User: The target is the DUF2218 domain-containing protein from Fulvimarina.

Target sequence: MPASSTTFQTENATRYKQAMAKHFGHKIPVEETESAAVLGFEIGSGTIAITGDGLALTASSASADDLATIEDVLERHLERFAFREEFPKLHWQRAEAGEEG

Starting nanobody, numbered sequentially along its chain: QVQLVESGGGSAQPGGSLRLSCAVSGSTSGISVMGWFRQAPGKQRELVARILSGSGATNYADSVKGRFTISRDNGWNTVYLQSNSLKPEDSAVYYCNVITFDEETYRVYKYWGQGTQVTVSS

In silico complex, binder last:
Amino acid sequence: MPASSTTFQTENATRYKQAMAKHFGHKIPVEETESAAVLGFEIGSGTIAITGDGLALTASSASADDLATIEDVLERHLERFAFREEFPKLHWQRAEAGEEG
Amino acid sequence: QVQLVESGGGSAQPGGSLRLSCAVSGSTSGISVMGWFRQAPGKQRELVARILSGSGATNYADSVKGRFTISRDNGWNTVYLQSNSLKPEDSAVYYCNVITFDEETYRVYKYWGQGTQVTVSS
Repeated sequence: MPASSTTFQTENATRYKQAMAKHFGHKIPVEETESAAVLGFEIGSGTIAITGDGLALTASSASADDLATIEDVLERHLERFAFREEFPKLHWQRAEAGEEG
Repeated sequence: QVQLVESGGGSAQPGGSLRLSCAVSGSTSGISVMGWFRQAPGKQRELVARILSGSGATNYADSVKGRFTISRDNGWNTVYLQSNSLKPEDSAVYYCNVITFDEETYRVYKYWGQGTQVTVSS
């Protein structure tokens, strides 16, 4: 199954994870623990996990195009909540090496 | 609803260039991914290039890396494919593709253009 991941360094990881979980939970299934939130999109899933340095984001889907959509949705929403700090372009690493989709 | 109008196709010599354009109209605020696909006779449709609306990150098929560039204008109303160093193998119908994410329903919608022919003579 196609998957990708990225990281975002921040001291505000807990706040952003909670904000994203609350926002998406209005419309889609969300499983939230102290350290992570799992978002159940119709086209696949996204995970937001607290790490020692900030957040780890993961996307997965059966389709490479849908995977790209989940990446975009996660990044844009995280950027929205991180509006008071510099937000870099995230570098998403695909789990299937050589995928060109 | 999103509507796509492609232009810029046509004939080219090997080594030549064409710039494809896709004008995107309608409800453009939900655009998540824009891209170009192509289909040659007897082959499956394949990704050529993709650009993410938020980050601007791009992906290219190996066969076009270094030769083709995807870009978009401000306000994401037009997506372009600058196709340089054209080869006969690039001959195909090129399709614009837009994927939207609806913030109200969280549904994803996919839209395709009618296609524009690119023919590279040999």

All structures and binding effects here are predictions from computer-built interfaces, not measurements.

What does S53→R in the binder's CDR2 do?

Reply: The predicted effect is positive, and this mutant becomes the reference, the design on which further replacements are made. Serine and arginine both only graze target D72, so the local contacts do not explain the gain. Elsewhere, binder V33 picks up target T69, and binder R50 shifts its packing from target A68 to D65.

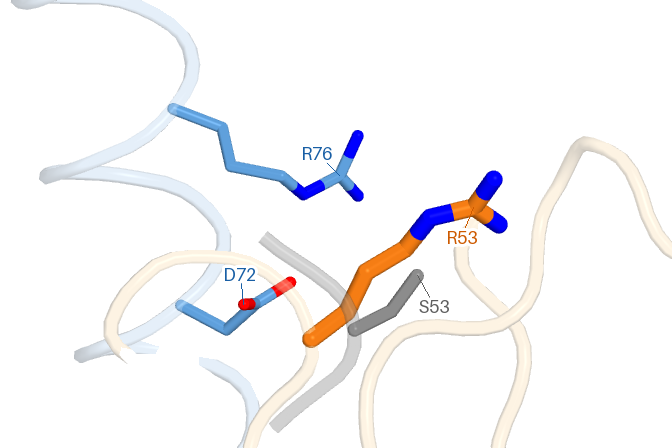
Binder S53→R beside target D72 and R76, with the old side chain gray, the new one orange and target residues blue. These views use one predicted model apiece and draw its polar contacts as dashes; a bond that most other predictions lack is treated as absent in the text.

User: What about Y106→D in CDR3?

Reply: It is predicted to be severely damaging. The tyrosine hydrogen-bonds to target H23 and lies against F24, K27 and I28, whereas the aspartate mutant cannot be placed reliably on the target. A short, charged side chain probably cannot cover this largely nonpolar patch.

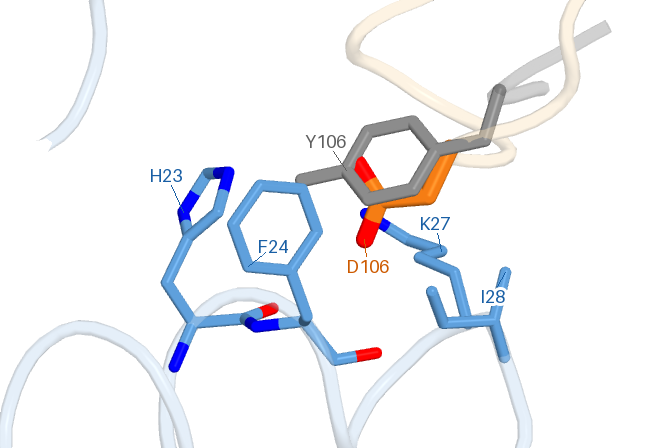
Binder Y106→D with target H23, F24, K27 and I28.

User: And F101→Y, in the same loop?

Reply: This mutant scores far below the reference. The phenylalanine rests against target F41 and V73, and with tyrosine no dependable binding arrangement emerges. The only addition is a hydroxyl, which suggests that this hydrophobic site lacks either room or a hydrogen-bond partner for it.

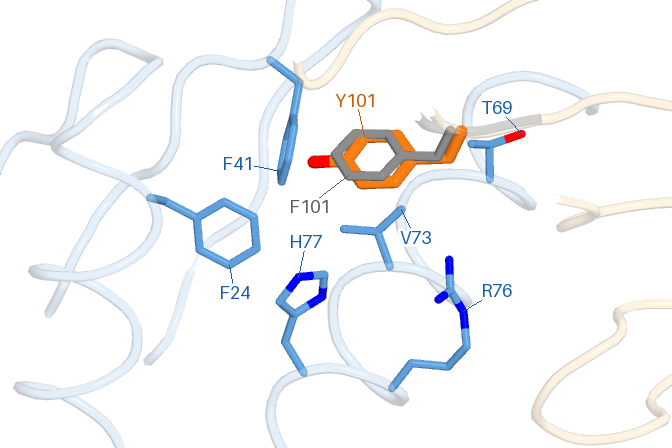
Binder F101→Y among target F24, F41, T69, V73, R76 and H77.

User: How does G54→D in CDR2 fare?

Reply: It is predicted to destabilize the complex greatly. The glycine backbone hydrogen-bonds to target D72, on a helix, while the mutant's position is too uncertain to assign contacts. Aspartate may be too large and polar here, and it would bring a negative charge close to that of target D72.

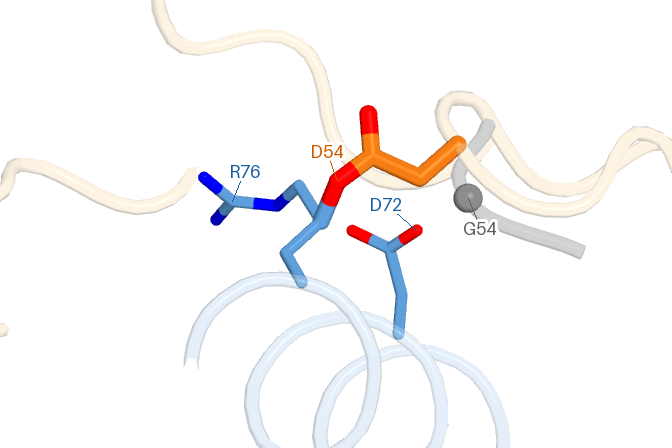
Binder G54→D next to target D72 and R76.

User: What happens with I99→L/Y106→F, both in CDR3?

Reply: Together they have a negative predicted effect, so neither is kept. Binder residue 99 trades its contact with target T69 for one with D65. Phenylalanine at 106 still lies against target H23, F24, K27 and I28, but lacks the hydroxyl that bonded to H23. Binder R107 also gains a salt bridge to target E42. Since the replacements come together, the decline cannot be assigned to either.

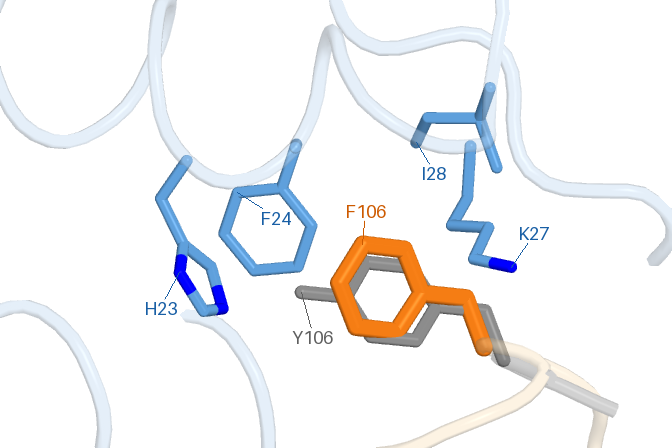
Binder Y106→F against target H23, F24, K27 and I28.

User: What does V33→I do in CDR1?

Reply: The predicted effect is strongly negative. Valine sits against target A68 and T69 on the helix, and the isoleucine mutant yields no trustworthy complex. Both residues are hydrophobic and branched, so the likely problem is a space too tight for an extra carbon.

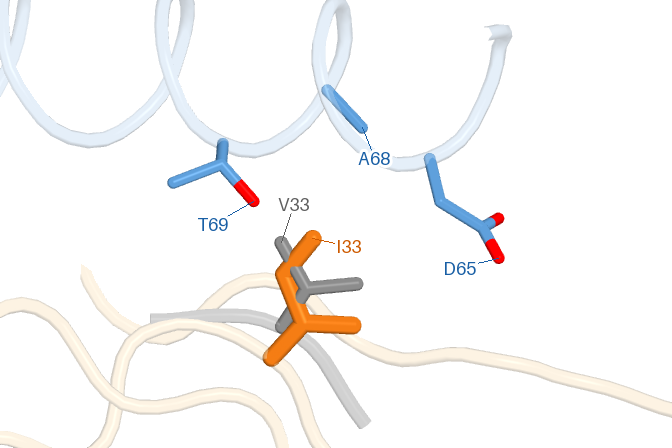
Binder V33→I near target D65, A68 and T69.

User: And G54→A?

Reply: Alanine is predicted to stabilize the complex, and it joins R53 in the reference. It preserves the backbone hydrogen bond to target D72 and adds contact with E75 and R76. Binder S32 also settles against target D72, and binder V108 against target T69. A methyl group plausibly fills a small gap along the helix without the bulk or charge of aspartate.

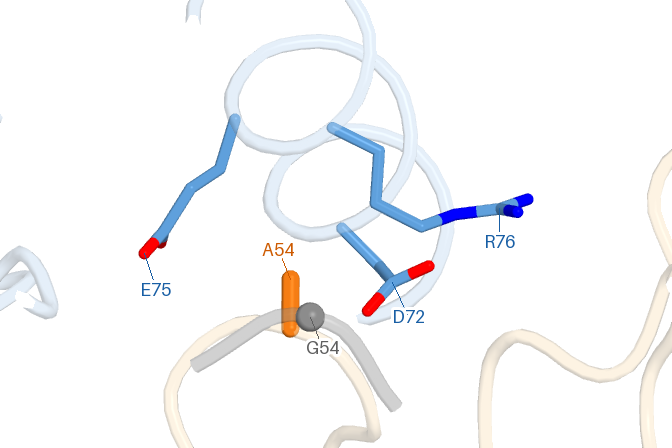
Binder G54→A with target D72, E75 and R76.

User: How does Y106→M compare?

Reply: It scores above the reference and is carried forward. Methionine touches the same target residues as tyrosine, H23, F24, K27 and I28, without the hydrogen bond to H23. Binder E103 now bonds to that histidine, while the backbone of binder E104 loses its bond to target K27. The patch evidently does not require a ring, and a flexible nonpolar chain may follow its shape more closely.

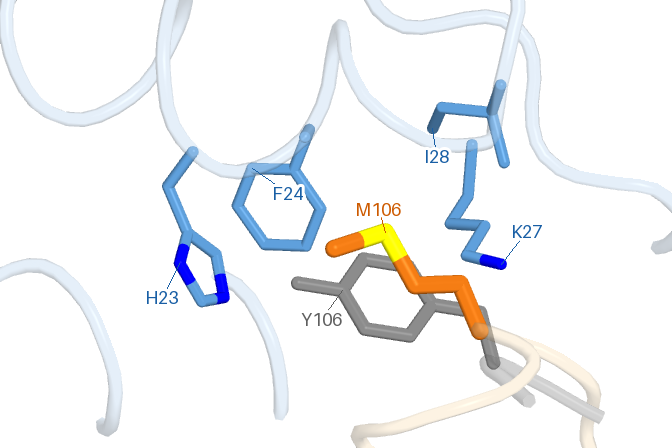
Binder Y106→M beside target H23, F24, K27 and I28.

User: What about L52→I/R107→K, in CDR2 and CDR3?

Reply: The pair is predicted to be advantageous, and both enter the reference. Isoleucine meets target A68 and D72, just as leucine does. Lysine only brushes target E42, giving up the arginine's packing and salt bridge there. Meanwhile, binder R50 gains contact with target A64, and binder I99 with target D65. A closer fit along the helix could account for the gain, but neither replacement can be credited alone.

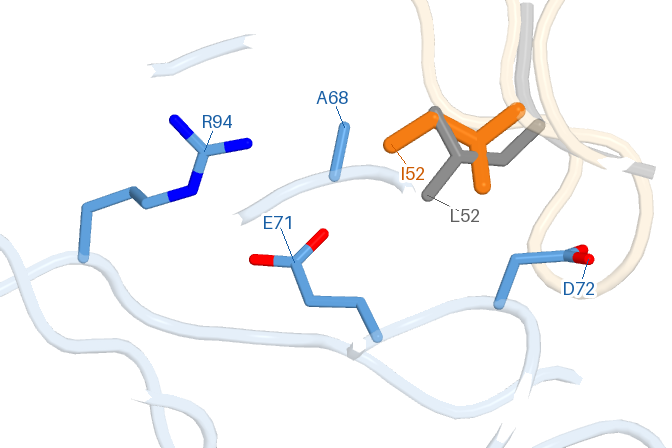
Binder L52→I with target A68, E71, D72 and R94.

User: What is the result of A54→N?

Reply: The mutant scores far below the reference. Alanine makes backbone hydrogen bonds to target D72 and K89 and nestles against D72, E75 and R76. Asparagine retains the D72 bond and the R76 contact but loses the rest. A new hydrogen bond to target E79 and a salt bridge from binder E103 to target R76 do not compensate. Taken with the aspartate result, this suggests that the site suits a very small, nonpolar side chain.

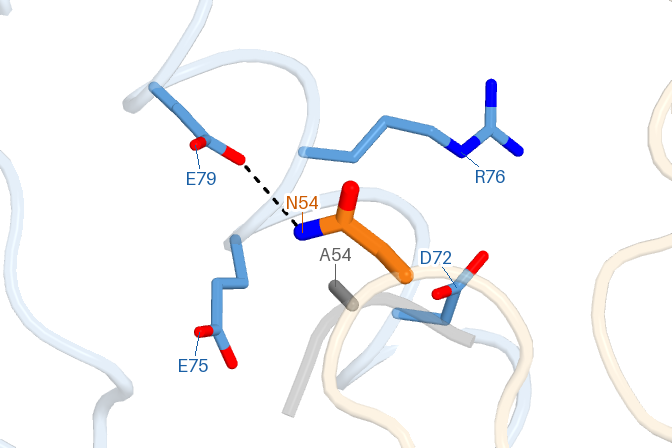
Binder A54→N among target D72, E75, R76 and E79.

User: And K110→N, toward the end of CDR3?

Reply: It is predicted to be highly damaging. Lysine forms a salt bridge with target D66, whereas asparagine makes no lasting contact with the target. Binder R50 also loses touch with target A64. The shorter, neutral side chain presumably lacks both the reach and the charge to engage this acidic stretch of helix.

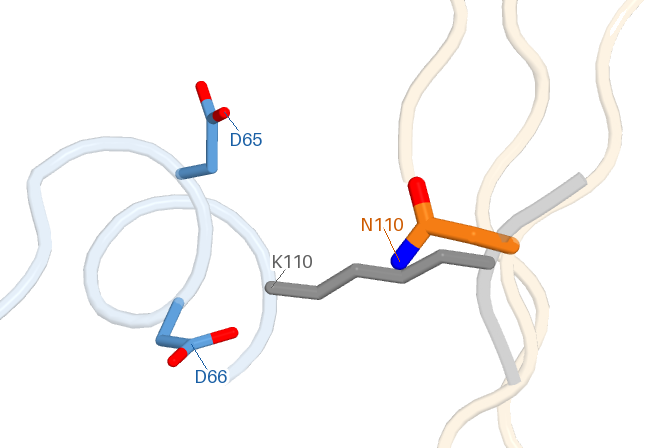
Binder K110→N near target D65 and D66.

User: What does R50→M do in CDR2?

Reply: It is predicted to be tolerated, scoring about level with the reference, which keeps arginine. The arginine contacts target A64 and forms a salt bridge with D65, but also lies near the positive charge of target R94. Methionine rests against target A64, D65 and A68, and binder K110 takes up a salt bridge with D65. That new pairing, the added packing and the relief of repulsion may offset the lost bridge.

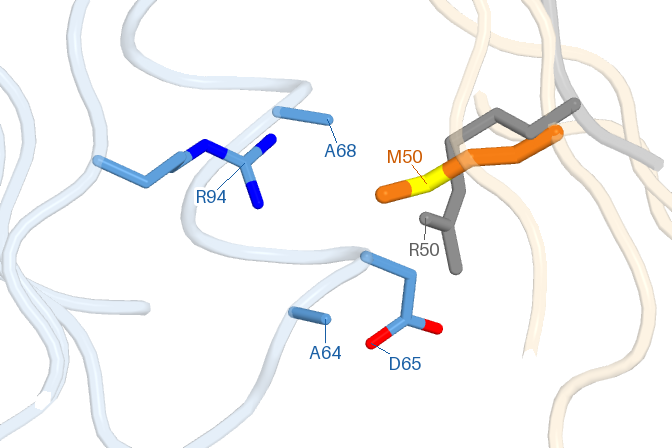
Binder R50→M with target A64, D65, A68 and R94.

User: How about I52→M?

Reply: This replacement is predicted to destabilize the complex. Isoleucine touches both target A68 and D72, but methionine keeps only A68, and binder R50 loses its contact with target A64. Leucine also reaches both residues, so a branched side chain may fill this spot better than a linear one.

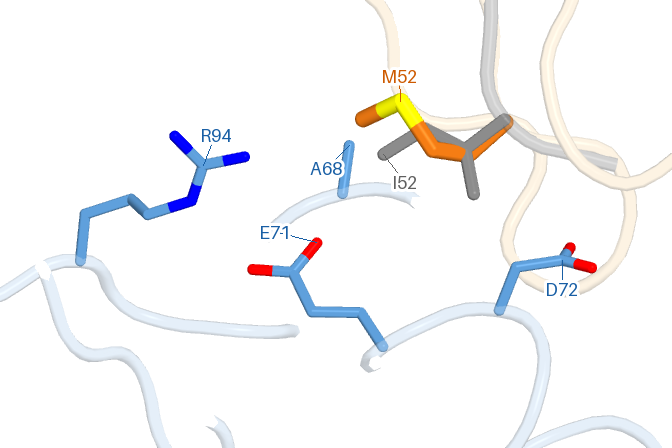
Binder I52→M beside target A68, E71, D72 and R94.

User: What happens with S29→N in CDR1?

Reply: The predicted effect is neutral, and the reference stays as it is. Serine makes only glancing contact with target R76, and asparagine finds no consistent partner. The position seems to lie at the rim of the interface, where neither side chain contributes much.

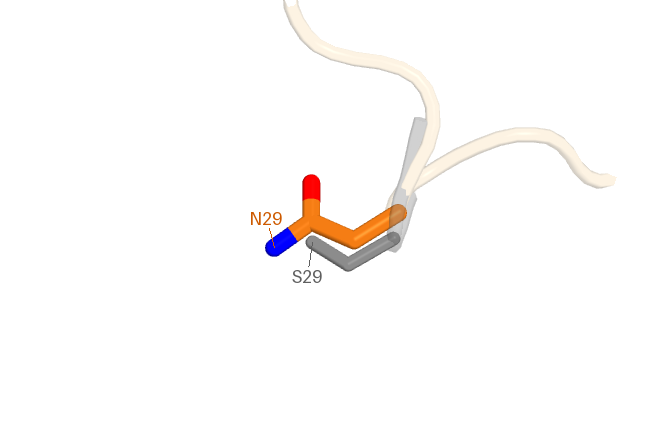
Binder S29→N, with no target residue near enough to be drawn.

User: And R50→F?

Reply: It scores about the same as the reference and is not adopted. Like methionine, phenylalanine lies against target A64, D65 and A68, and the salt bridge to D65 passes from binder residue 50 to K110. Binder M106 loses its contact with target I28. Large nonpolar side chains can apparently stand in for arginine here, without any clear advantage.

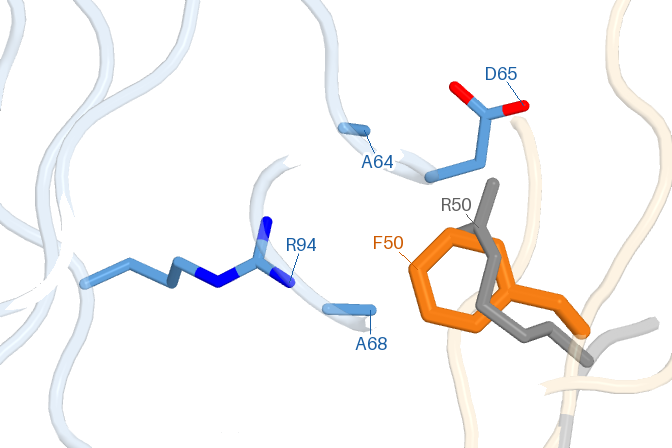
Binder R50→F among target A64, D65, A68 and R94.

User: What about F101→E?

Reply: A large negative effect is predicted. In the reference, the phenylalanine is surrounded by target F24, F41, V73 and H77, while the glutamate mutant has no reliably modelled placement. Burying a charge among these mostly hydrophobic residues is probably costly. Since tyrosine also fares badly, the site appears to reject polar groups at the tip of this side chain.

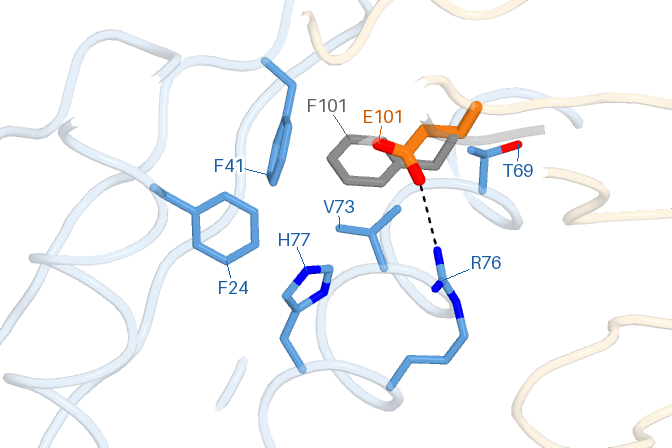
Binder F101→E with target F24, F41, T69, V73, R76 and H77.

User: How does S32→N in CDR1 turn out?

Reply: It is predicted to destabilize the complex substantially. Like serine, asparagine touches and hydrogen-bonds to target D72, and it adds contact with T69. However, binder V33 loses target T69, binder R50 loses target A64, and binder I99 loses target D65. The larger side chain may keep its own bond while pushing its neighbors off the helix.

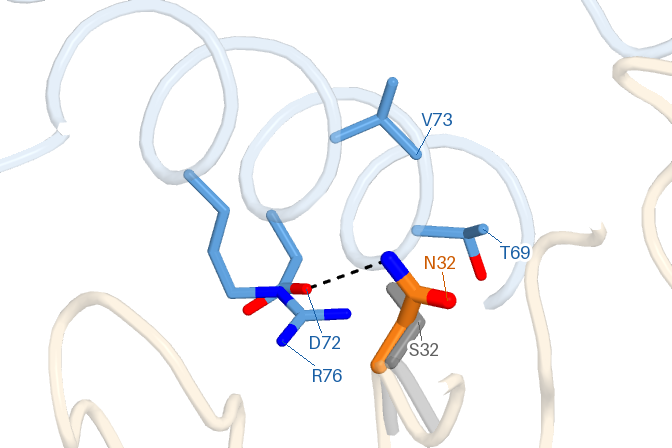
Binder S32→N next to target T69, D72, V73 and R76.

User: Which design is best overall?

Reply: It is the one carrying L52→I/S53→R/G54→A/Y106→M/R107→K. It scores far above the starting nanobody, and its interface is predicted with confidence.

Its sequence is: QVQLVESGGGSAQPGGSLRLSCAVSGSTSGISVMGWFRQAPGKQRELVARIIRASGATNYADSVKGRFTISRDNGWNTVYLQSNSLKPEDSAVYYCNVITFDEETMKVYKYWGQGTQVTVSS

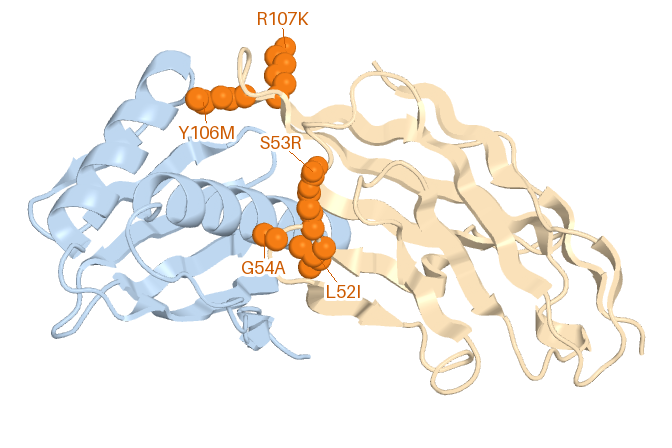
The whole final complex, with the target pale blue, the binder pale orange and the side chains that differ from the start as orange spheres.

User: What does this target want from a binder?

Reply: The predictions favor a close fit along the target helix that carries A68, T69 and D72. On the binder, that means a small hydrogen-bonding serine at 32, valine at 33, a branched hydrophobic residue at 52 and alanine at 54. Going larger at 32, 33 or 54 is predicted to be costly, even where the new side chain adds a contact.

In CDR3, they favor phenylalanine at 101, against target F24, F41, V73 and H77, and methionine at 106, over target H23, F24, K27 and I28. Acidic residues are best avoided at both positions, as is an added hydroxyl at 101. Charge pairs flank these contacts: binder K110 with target D66, which appears important to keep, and binder E103 with target R80, which no replacement tests directly.

Arginine is favored at binder position 53, though without a clear contact to explain it, and I52 and K107 are favored over the starting residues as a pair. There is more predicted freedom at binder position 29, where serine and asparagine fare alike, and at 50, which accepts arginine, methionine or phenylalanine.